The target is a response regulatory domain-containing protein from Bacteroidota.

Target sequence: MAHILVVEDNEIMQKLVAAILEREGHTVTVAPNGKEGLDLLSVPEPPYDLIIADIMMPYANGFEILNKVNKSEGRRIPVIIVSNLSNEQMVLEGFQLGAADYVTKPIMAGELLLRVKRLLNSH

Starting nanobody, numbered sequentially along the chain: EVQLVESGGGLVQPGRSLTLSCAASGFRVRDMILGWYRQAPGKQRELVAAIAGIVSVEADSVKGRFTISRDNAKNSIYLQMNSLRPEDTALYYCAAYNQYTDRQYWGQGTQVTVSS

Computed backbone of the complex, before any changes:
């Protein structure tokens, strides 16, 4: 059981991703845009064990979420970046910014669950 | 050109059932994430049900009563609405989300009125 922050601006995706993760026993907080995601992370010890963030969002993108987490002096929270952008430069930038994984859309439930499990089990 | 055309709305008595249909053109429903929304007068549009592959979800207010489905061969999306209540009265919209382009498409809506 983990507490997962999902930063996603599309309502259908918000609901489906939350349902997939909740069915596995995780607690999910949904931020409906990057600004709200950044606000939720602007506390001294954010309660999340994993962040899943879409890169393409209005106001603030997933790389800004990643940057916020990497500049924190507290516990490093793993971030999965999700994108329909898969060119080599974008993928390298995500990993250079410290992403724990970079997943190209379309998101499949089984794949998402395996990637989440792997990251939650790592040190 | 992407189009979504809803049908099947109407006036029904409480406790009855209704099936909404949405005919899609310009894309294959199997390539999209699909949903039904509703908007009651004076309220914000809300997601009622969504389906992607074999995973589906419904809003808590309709859970156990409404079921979303799709037919890939007919390129159509359905909402089976059972045990209808007056608070289900709304304009119902079909929606399709393309994960590859981050675009969402909307139908024009079909009115459902549940009245005793």
């Amino acid at each position: 059981m983990a507490h997962i922050l999902v930063v996603e601006d599309n309502e259908i995706m918000q609901k489906l991703v939350a349902a997939i993760l909740e069915r596995e026993g995780h607690t999910v907080t949904v931020a409906p845009n990057g600004k709200e995601g950044l606000d939720l992370l602007s506390v001294p010890e954010p309660p999340y064990d994993l962040i899943i963030a879409d890169i393409m969002m209005p106001y603030a993108n997933g790389f800004e979420i990643l940057n916020k987490v990497n500049k924190s002096e507290g516990r490093r929270i793993p971030v999965i970046i999700v994108s329909n952008l898969s060119n080599e430069q974008m993928v390298l930038e995500g990993f250079q910014l410290g992403a724990a994984d970079y997943v190209t859309k379309p998101i499949m439930a089984g794949e998402l669950l395996l990637r989440v499990k792997r990251l939650l089990n790592s040190h | 050109e992407v189009q979504l055309v809803e049908s099947g709305g109407g006036l029904v008595q409480p406790g009855r059932s209704l099936t909404l249909s949405c005919a899609a053109s310009g894309f294959r429903v199997r390539d999209m994430i699909l949903g039904w929304y509703r908007q009651a007068p004076g309220k914000q549009r809300e997601l009622v049900a969504a389906i992607a592959g074999i995973v589906s979800v419904e809003a808590d207010s309709v859970k156990g009563r409404f079921t979303i489905s799709r037919d890939n061969a007919k390129n159509s999306i359905y909402l089976q609405m059972n045990s209808l209540r007056p608070e289900d009265t709304a304009l119902y919209y079909c929606a399709a989300y393309n994960q590859y382009t981050d675009r969402q498409y909307w139908g024009q809506g079909t009115q459902v009125t549940v009245s005793s």

All structures and binding effects described here are computed rather than measured.

The first mutant carries Y97L and D102Y in the binder's CDR3. Y97 lies against target N10 and M13 and hydrogen-bonds to K105, while D102 bonds to target N84 and forms a salt bridge with K105, close to D54. Compared with the start, the mutant shows a large loss of predicted affinity. It has no reliable modelled position, perhaps because both links to target K105 are altered at once. The start remains the working design.

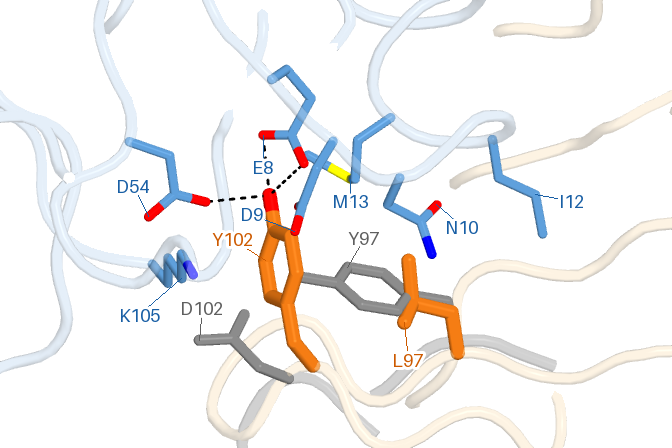
Y97L and D102Y, with old side chains gray, new ones orange, and target residues including N10, M13, D54 and K105 blue. Dashes in these pictures mark polar contacts in a single prediction; a bond that most other predictions lack is treated as absent in the text.

Y100I is paired with D102S. Y100 rests on target P106 and bonds through its backbone to N84, and D102 sits between the opposite charges of target K105 and D54. The complex is predicted to form more readily, and this becomes the working design. I100 keeps the backbone bond, S102 only grazes target N84, and Y97 loses its bond to target K105. Relief of repulsion from target D54 may outweigh the lost bonds, though neither mutation is tested alone.

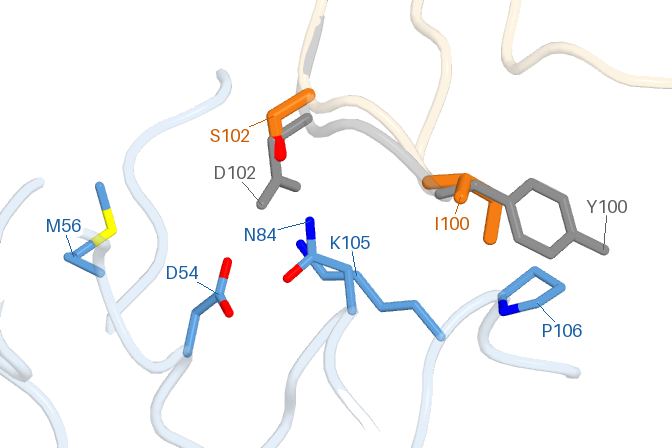
Y100I and D102S beside target D54, N84, K105 and P106.

I33W changes a CDR1 residue touching target I12 and M13, while Y97T removes the ring lying on target N10 and M13. With both in the binder, predicted affinity falls, and neither is kept. W33 reaches further, to target L16, V17 and I107, but T97 scarcely meets the target, and binder V57 leaves target L16. The added packing may not repay the loss of the ring.

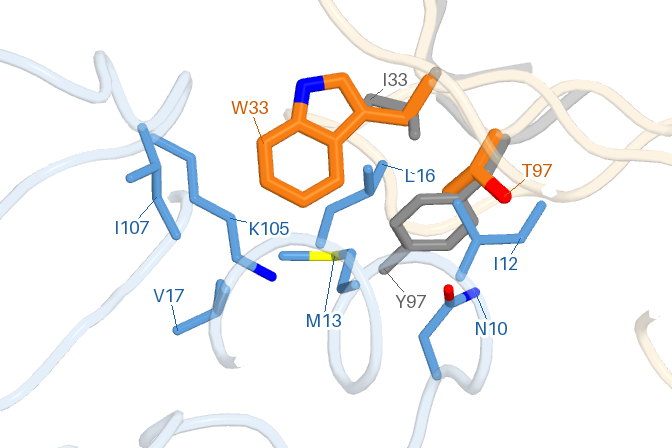
I33W and Y97T with target N10, M13, L16, V17 and I107.

Q104Y replaces a CDR3 glutamine that hydrogen-bonds to target N10. In this mutant the modelled hold on the target is about the same, so Q104 stays. The tyrosine preserves the bond and lies against target N10 and I12, while packing around I12 is redistributed among other binder residues. A larger side chain seems acceptable if it still bonds to N10.

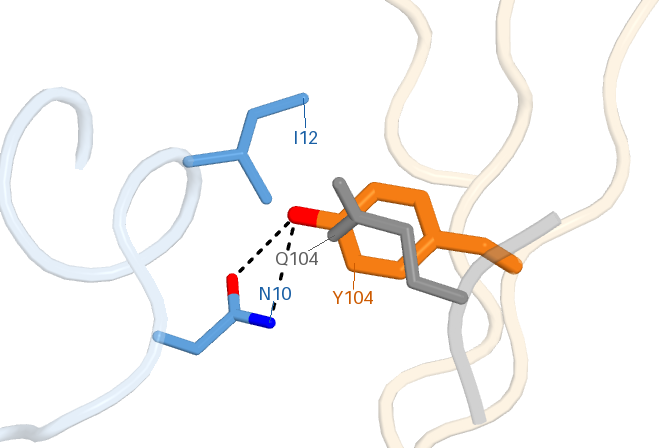
Q104Y next to target N10 and I12.

G35A adds a methyl group where CDR1 skims target I12, and I100T changes the residue whose backbone bonds to target N84. The pair leaves predicted potency essentially unchanged and is not adopted. A35 now contacts target I12, and T100 retains the bond, as suits an interaction that needs no particular side chain.

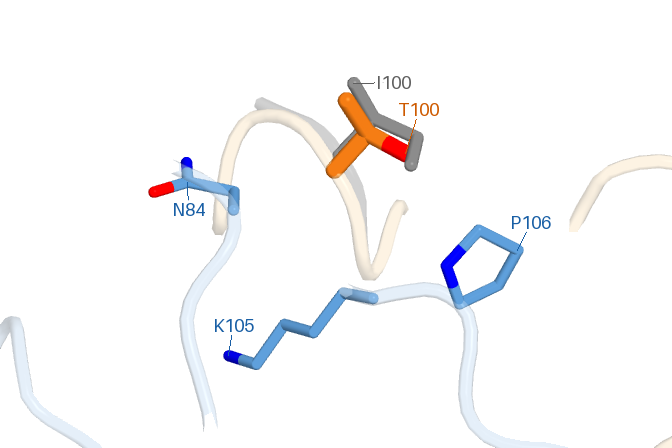
I100T near target N84, K105 and P106.

L34I and Q99D come together. L34 hardly reaches target I12, whereas Q99 fits against target M13, K105 and P106 and bonds to the backbone of I107. Relative to the working design, predicted affinity drops sharply, and no dependable complex emerges. Aspartate is shorter than glutamine and its side chain cannot donate a hydrogen bond, a plausible cause, although L34I may contribute.

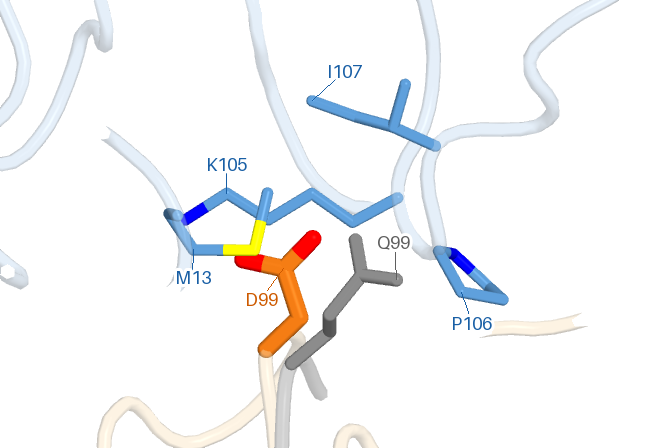
Q99D among target M13, K105, P106 and I107.

S102H enlarges the serine at the edge of target N84. Upon this mutation the complex is expected to form less readily, so serine is retained. The histidine touches target M56 and hydrogen-bonds to K105. These added contacts do not explain the loss, though fitting a ring here may carry a cost.

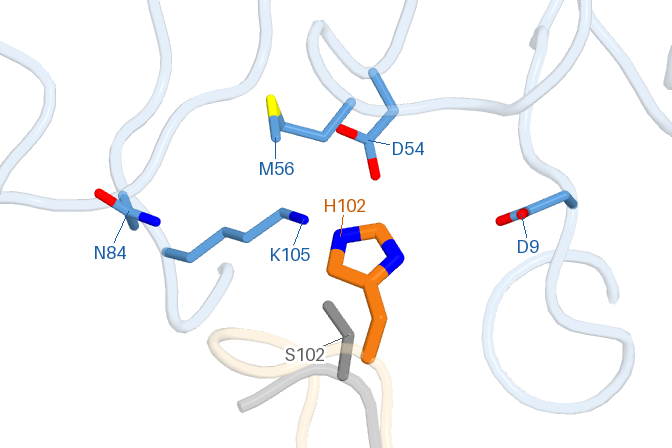
S102H with target D54, M56, N84 and K105.

N98D alters a CDR3 residue with no lasting target contact, and I100R alters the backbone partner of target N84. When both enter the binder, computed affinity holds, and the working design stays as it is. D98 makes no stable contact either, and R100 keeps the bond, again suggesting that position 100 acts mainly through its backbone.

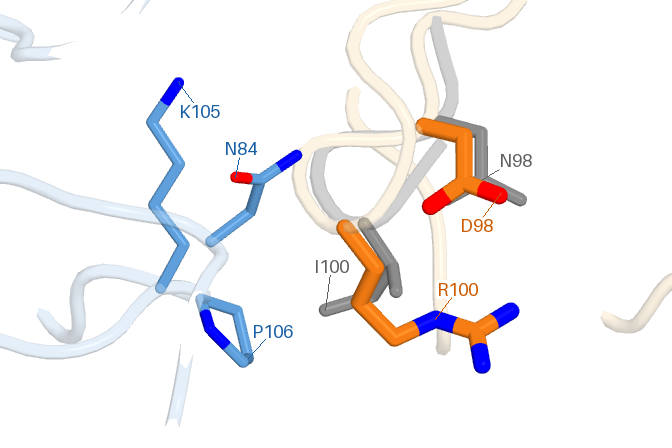
N98D and I100R near target N84, K105 and P106.

I33M and G35P both fall in CDR1, where I33 meets target I12 and M13 and G35 brushes I12. The mutant's predicted hold is much weaker, with no trustworthy placement on the target. Proline restricts the backbone and removes an amide hydrogen, so it may distort the strand, but its effect cannot be separated from that of methionine.

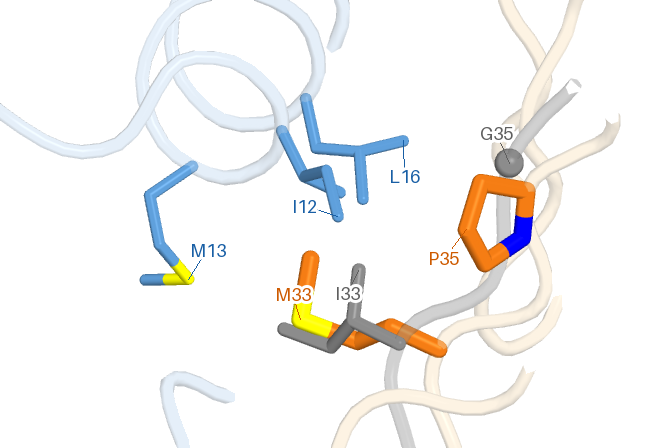
I33M and G35P facing target I12, M13 and L16.

V55E puts a charge in CDR2 where valine touches target I20, and Y97T again takes the ring away from target N10 and M13. Together they render the binder far less potent in the prediction, and its position is uncertain. Glutamate is a poor partner for isoleucine, which may compound any cost of shortening residue 97.

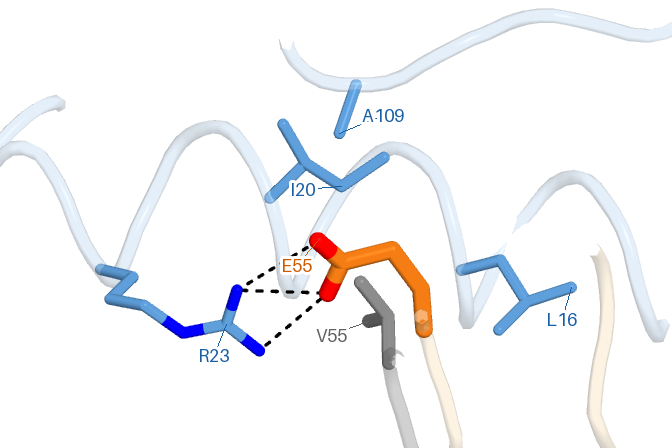
V55E with target L16, I20, R23 and A109.

S56I and V57L change CDR2 neighbours. S56 bonds through its backbone to target R23, and V57 sits on target K15, L16 and A19. Against the working design, the mutant loses predicted affinity and is set aside. I56 lacks the bond and L57 no longer meets target A19, while other contacts shift. The bulkier pair probably changes how the loop sits on the helix.

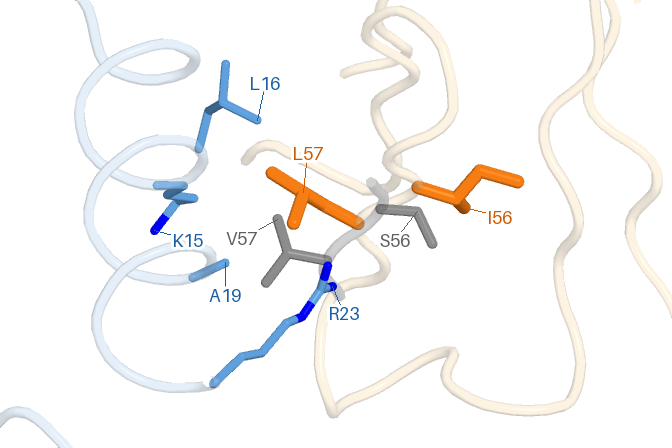
S56I and V57L along target K15, L16, A19 and R23.

Q104L exchanges the amide that bonds to target N10 for a hydrocarbon of similar size. The complex is predicted to form much less readily, and no settled arrangement is found. Since tyrosine keeps this bond and is tolerated, the likely cause is the leucine side chain's inability to make it.

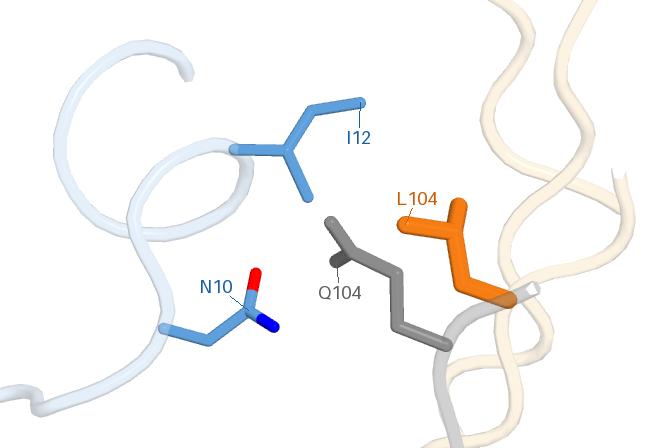
Q104L beside target N10 and I12.

I33W is now made alone, replacing the isoleucine on target I12 and M13. Predicted affinity rises, and the mutant becomes the working design. W33 spans target M13, L16, V17 and I107, although binder V57 loses touch with L16. Broader coverage of this nonpolar patch probably supplies the gain, and the earlier loss with I33W and Y97T now points to the threonine.

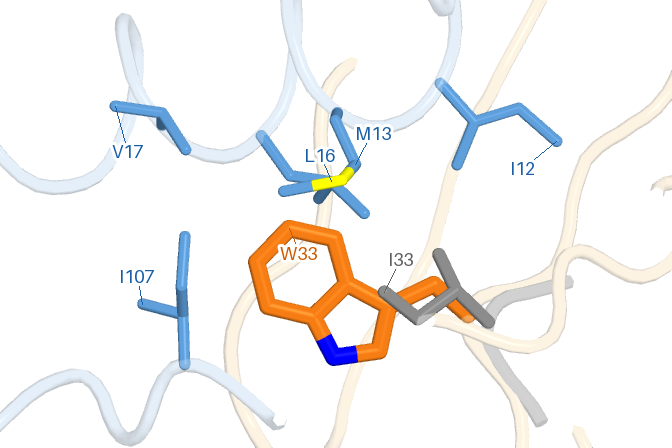
I33W with target I12, M13, L16, V17 and I107.

Y97H places a smaller ring where tyrosine lies on target N10 and M13. The modelled hold is about unchanged, and tyrosine stays. Histidine preserves both contacts and adds a hydrogen bond to target N10, suggesting that another polar aromatic ring can serve here.

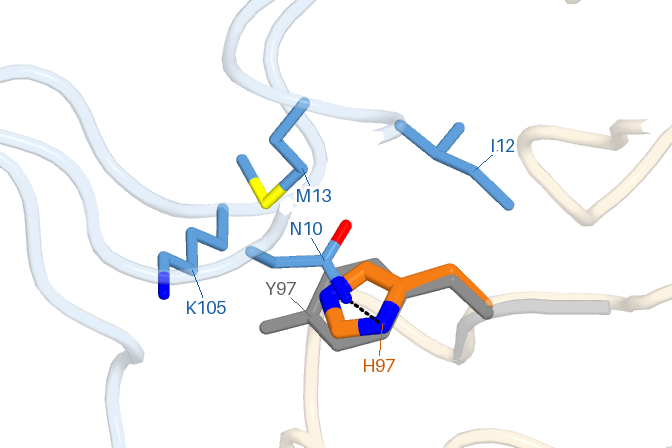
Y97H near target N10, I12, M13 and K105.

A50I enlarges a CDR2 alanine that rests on target L16. This single mutation makes the binder much less potent by prediction, with no convincing bound structure. The space against the helix probably admits a methyl group but not a branched chain.

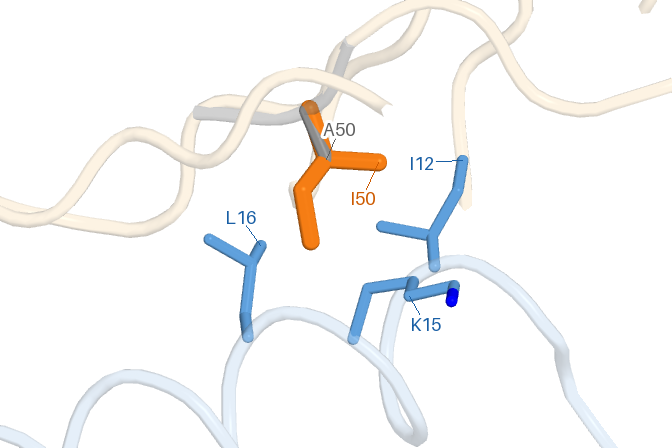
A50I, overlaid on the earlier design's pose, with target I12, K15 and L16.

Y97F removes the hydroxyl from the ring on target N10 and M13, and Q104I replaces the amide bonded to N10. Compared with the working design, the mutant shows a large loss of computed affinity and cannot be placed with confidence. The result echoes Q104L, so the missing bond could account for it, leaving the effect of phenylalanine unknown.

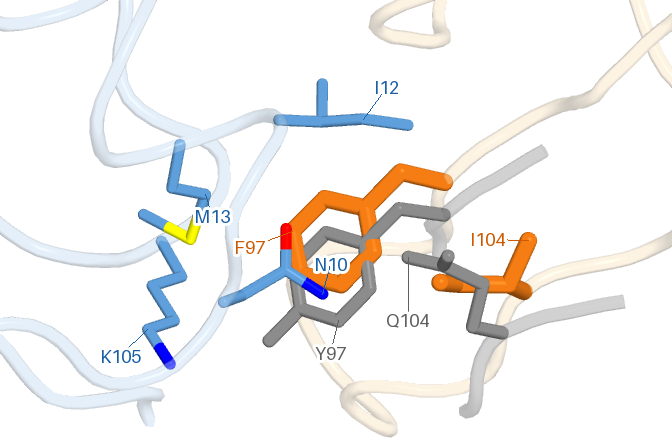
Y97F and Q104I with target N10, I12, M13 and K105.

Y97K and S102R introduce positive charges where Y97 covers target N10 and M13 and S102 now lightly touches target K105. Upon these mutations the complex is expected to form far less readily, and its geometry is unresolved. Repulsion from target K105, loss of the ring and bulk at position 102 are all possible causes.

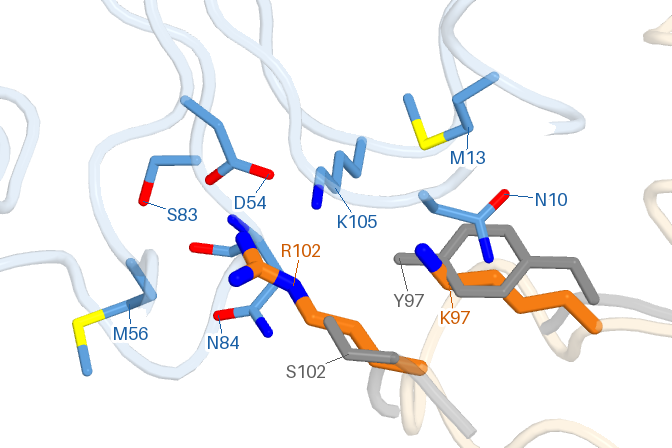
Y97K and S102R, overlaid on the earlier design's pose, near target N10, M13, D54 and K105.

Y97G removes the side chain lying on target N10 and M13, while I100T changes a residue that bonds to target N84 and now also touches P106. With both in place, predicted affinity falls steeply, and no reliable contacts can be read. Threonine is tolerated at position 100 in an earlier mutant, so glycine, with its lost packing and added flexibility, is the likelier cause.

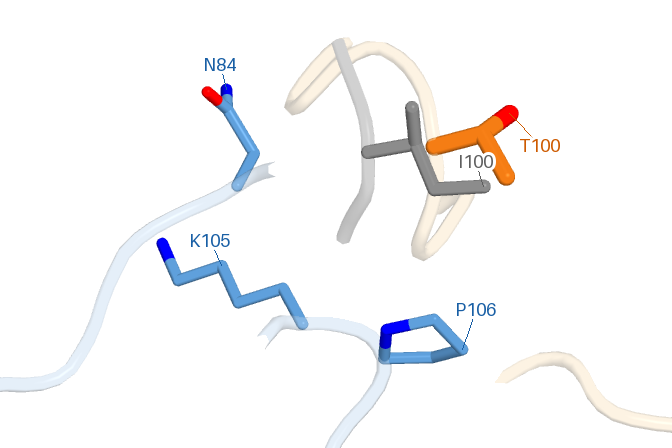
I100T, overlaid on the earlier design's pose, beside target N84, K105 and P106.

W33A trims the ring that spans target M13, L16, V17 and I107, and I54R changes a CDR2 residue that just reaches target R23. In this mutant the predicted hold is stronger, and both mutations are kept. A33 only grazes target I12, M13 and L16, and R54 has no persistent contact. Elsewhere, I100 gains packing against target K105 and Q99 loses packing against target I107. These contacts do not explain the gain, and neither mutation can be credited alone.

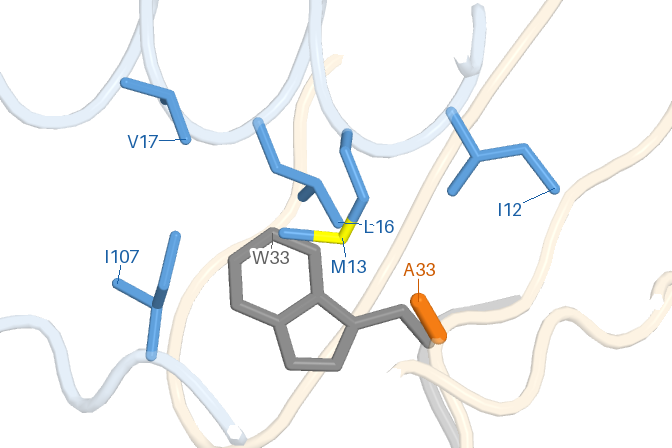
W33A with target I12, M13, L16, V17 and I107.

This mutant is the best design overall. It differs from the start by I33A, I54R, Y100I and D102S, and is predicted to bind far better, through a confidently modelled interface.

Final sequence: EVQLVESGGGLVQPGRSLTLSCAASGFRVRDMALGWYRQAPGKQRELVAAIAGRVSVEADSVKGRFTISRDNAKNSIYLQMNSLRPEDTALYYCAAYNQITSRQYWGQGTQVTVSS

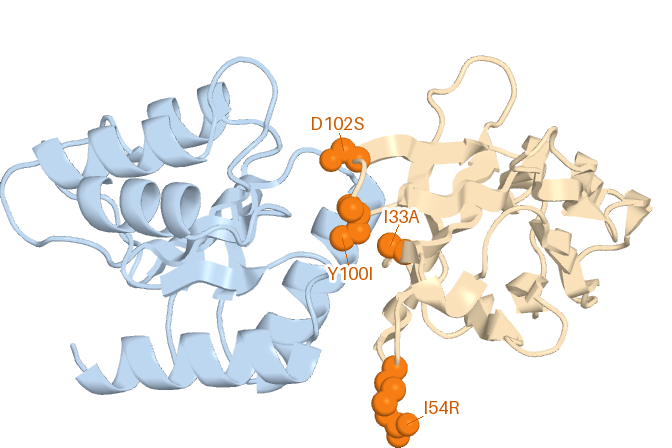
The whole final complex, with the target pale blue, the binder pale orange and the side chains that differ from the start as orange spheres.

The predictions favor a binder that lays a closely fitted, largely nonpolar surface along the target helix from E11 to R23. Framework residues Y37 and L47 cover target E11, I12 and K15, while binder A50, V55 and V57 meet target L16, I20 and A19, respectively, and the backbone of S56 bonds to target R23. Position 50 is best left small, and the paired mutants argue against more bulk at 56 and 57, an acid at 55 or proline at 35.

In CDR3, the predictions favor tyrosine or histidine at 97 against target N10 and M13, glutamine at 99 to reach the backbone of target I107, and a hydrogen-bonding side chain at 104, glutamine or tyrosine, for target N10. Nonaromatic residues at 97 and purely hydrocarbon ones at 104 are best avoided. Position 100 bonds to target N84 through its backbone and accepts varied side chains, while 102 fares best with a small, neutral serine near target D54 and K105. Position 33 follows no simple size rule: tryptophan improves on isoleucine, yet alanine accompanied by R54 is predicted to do better still.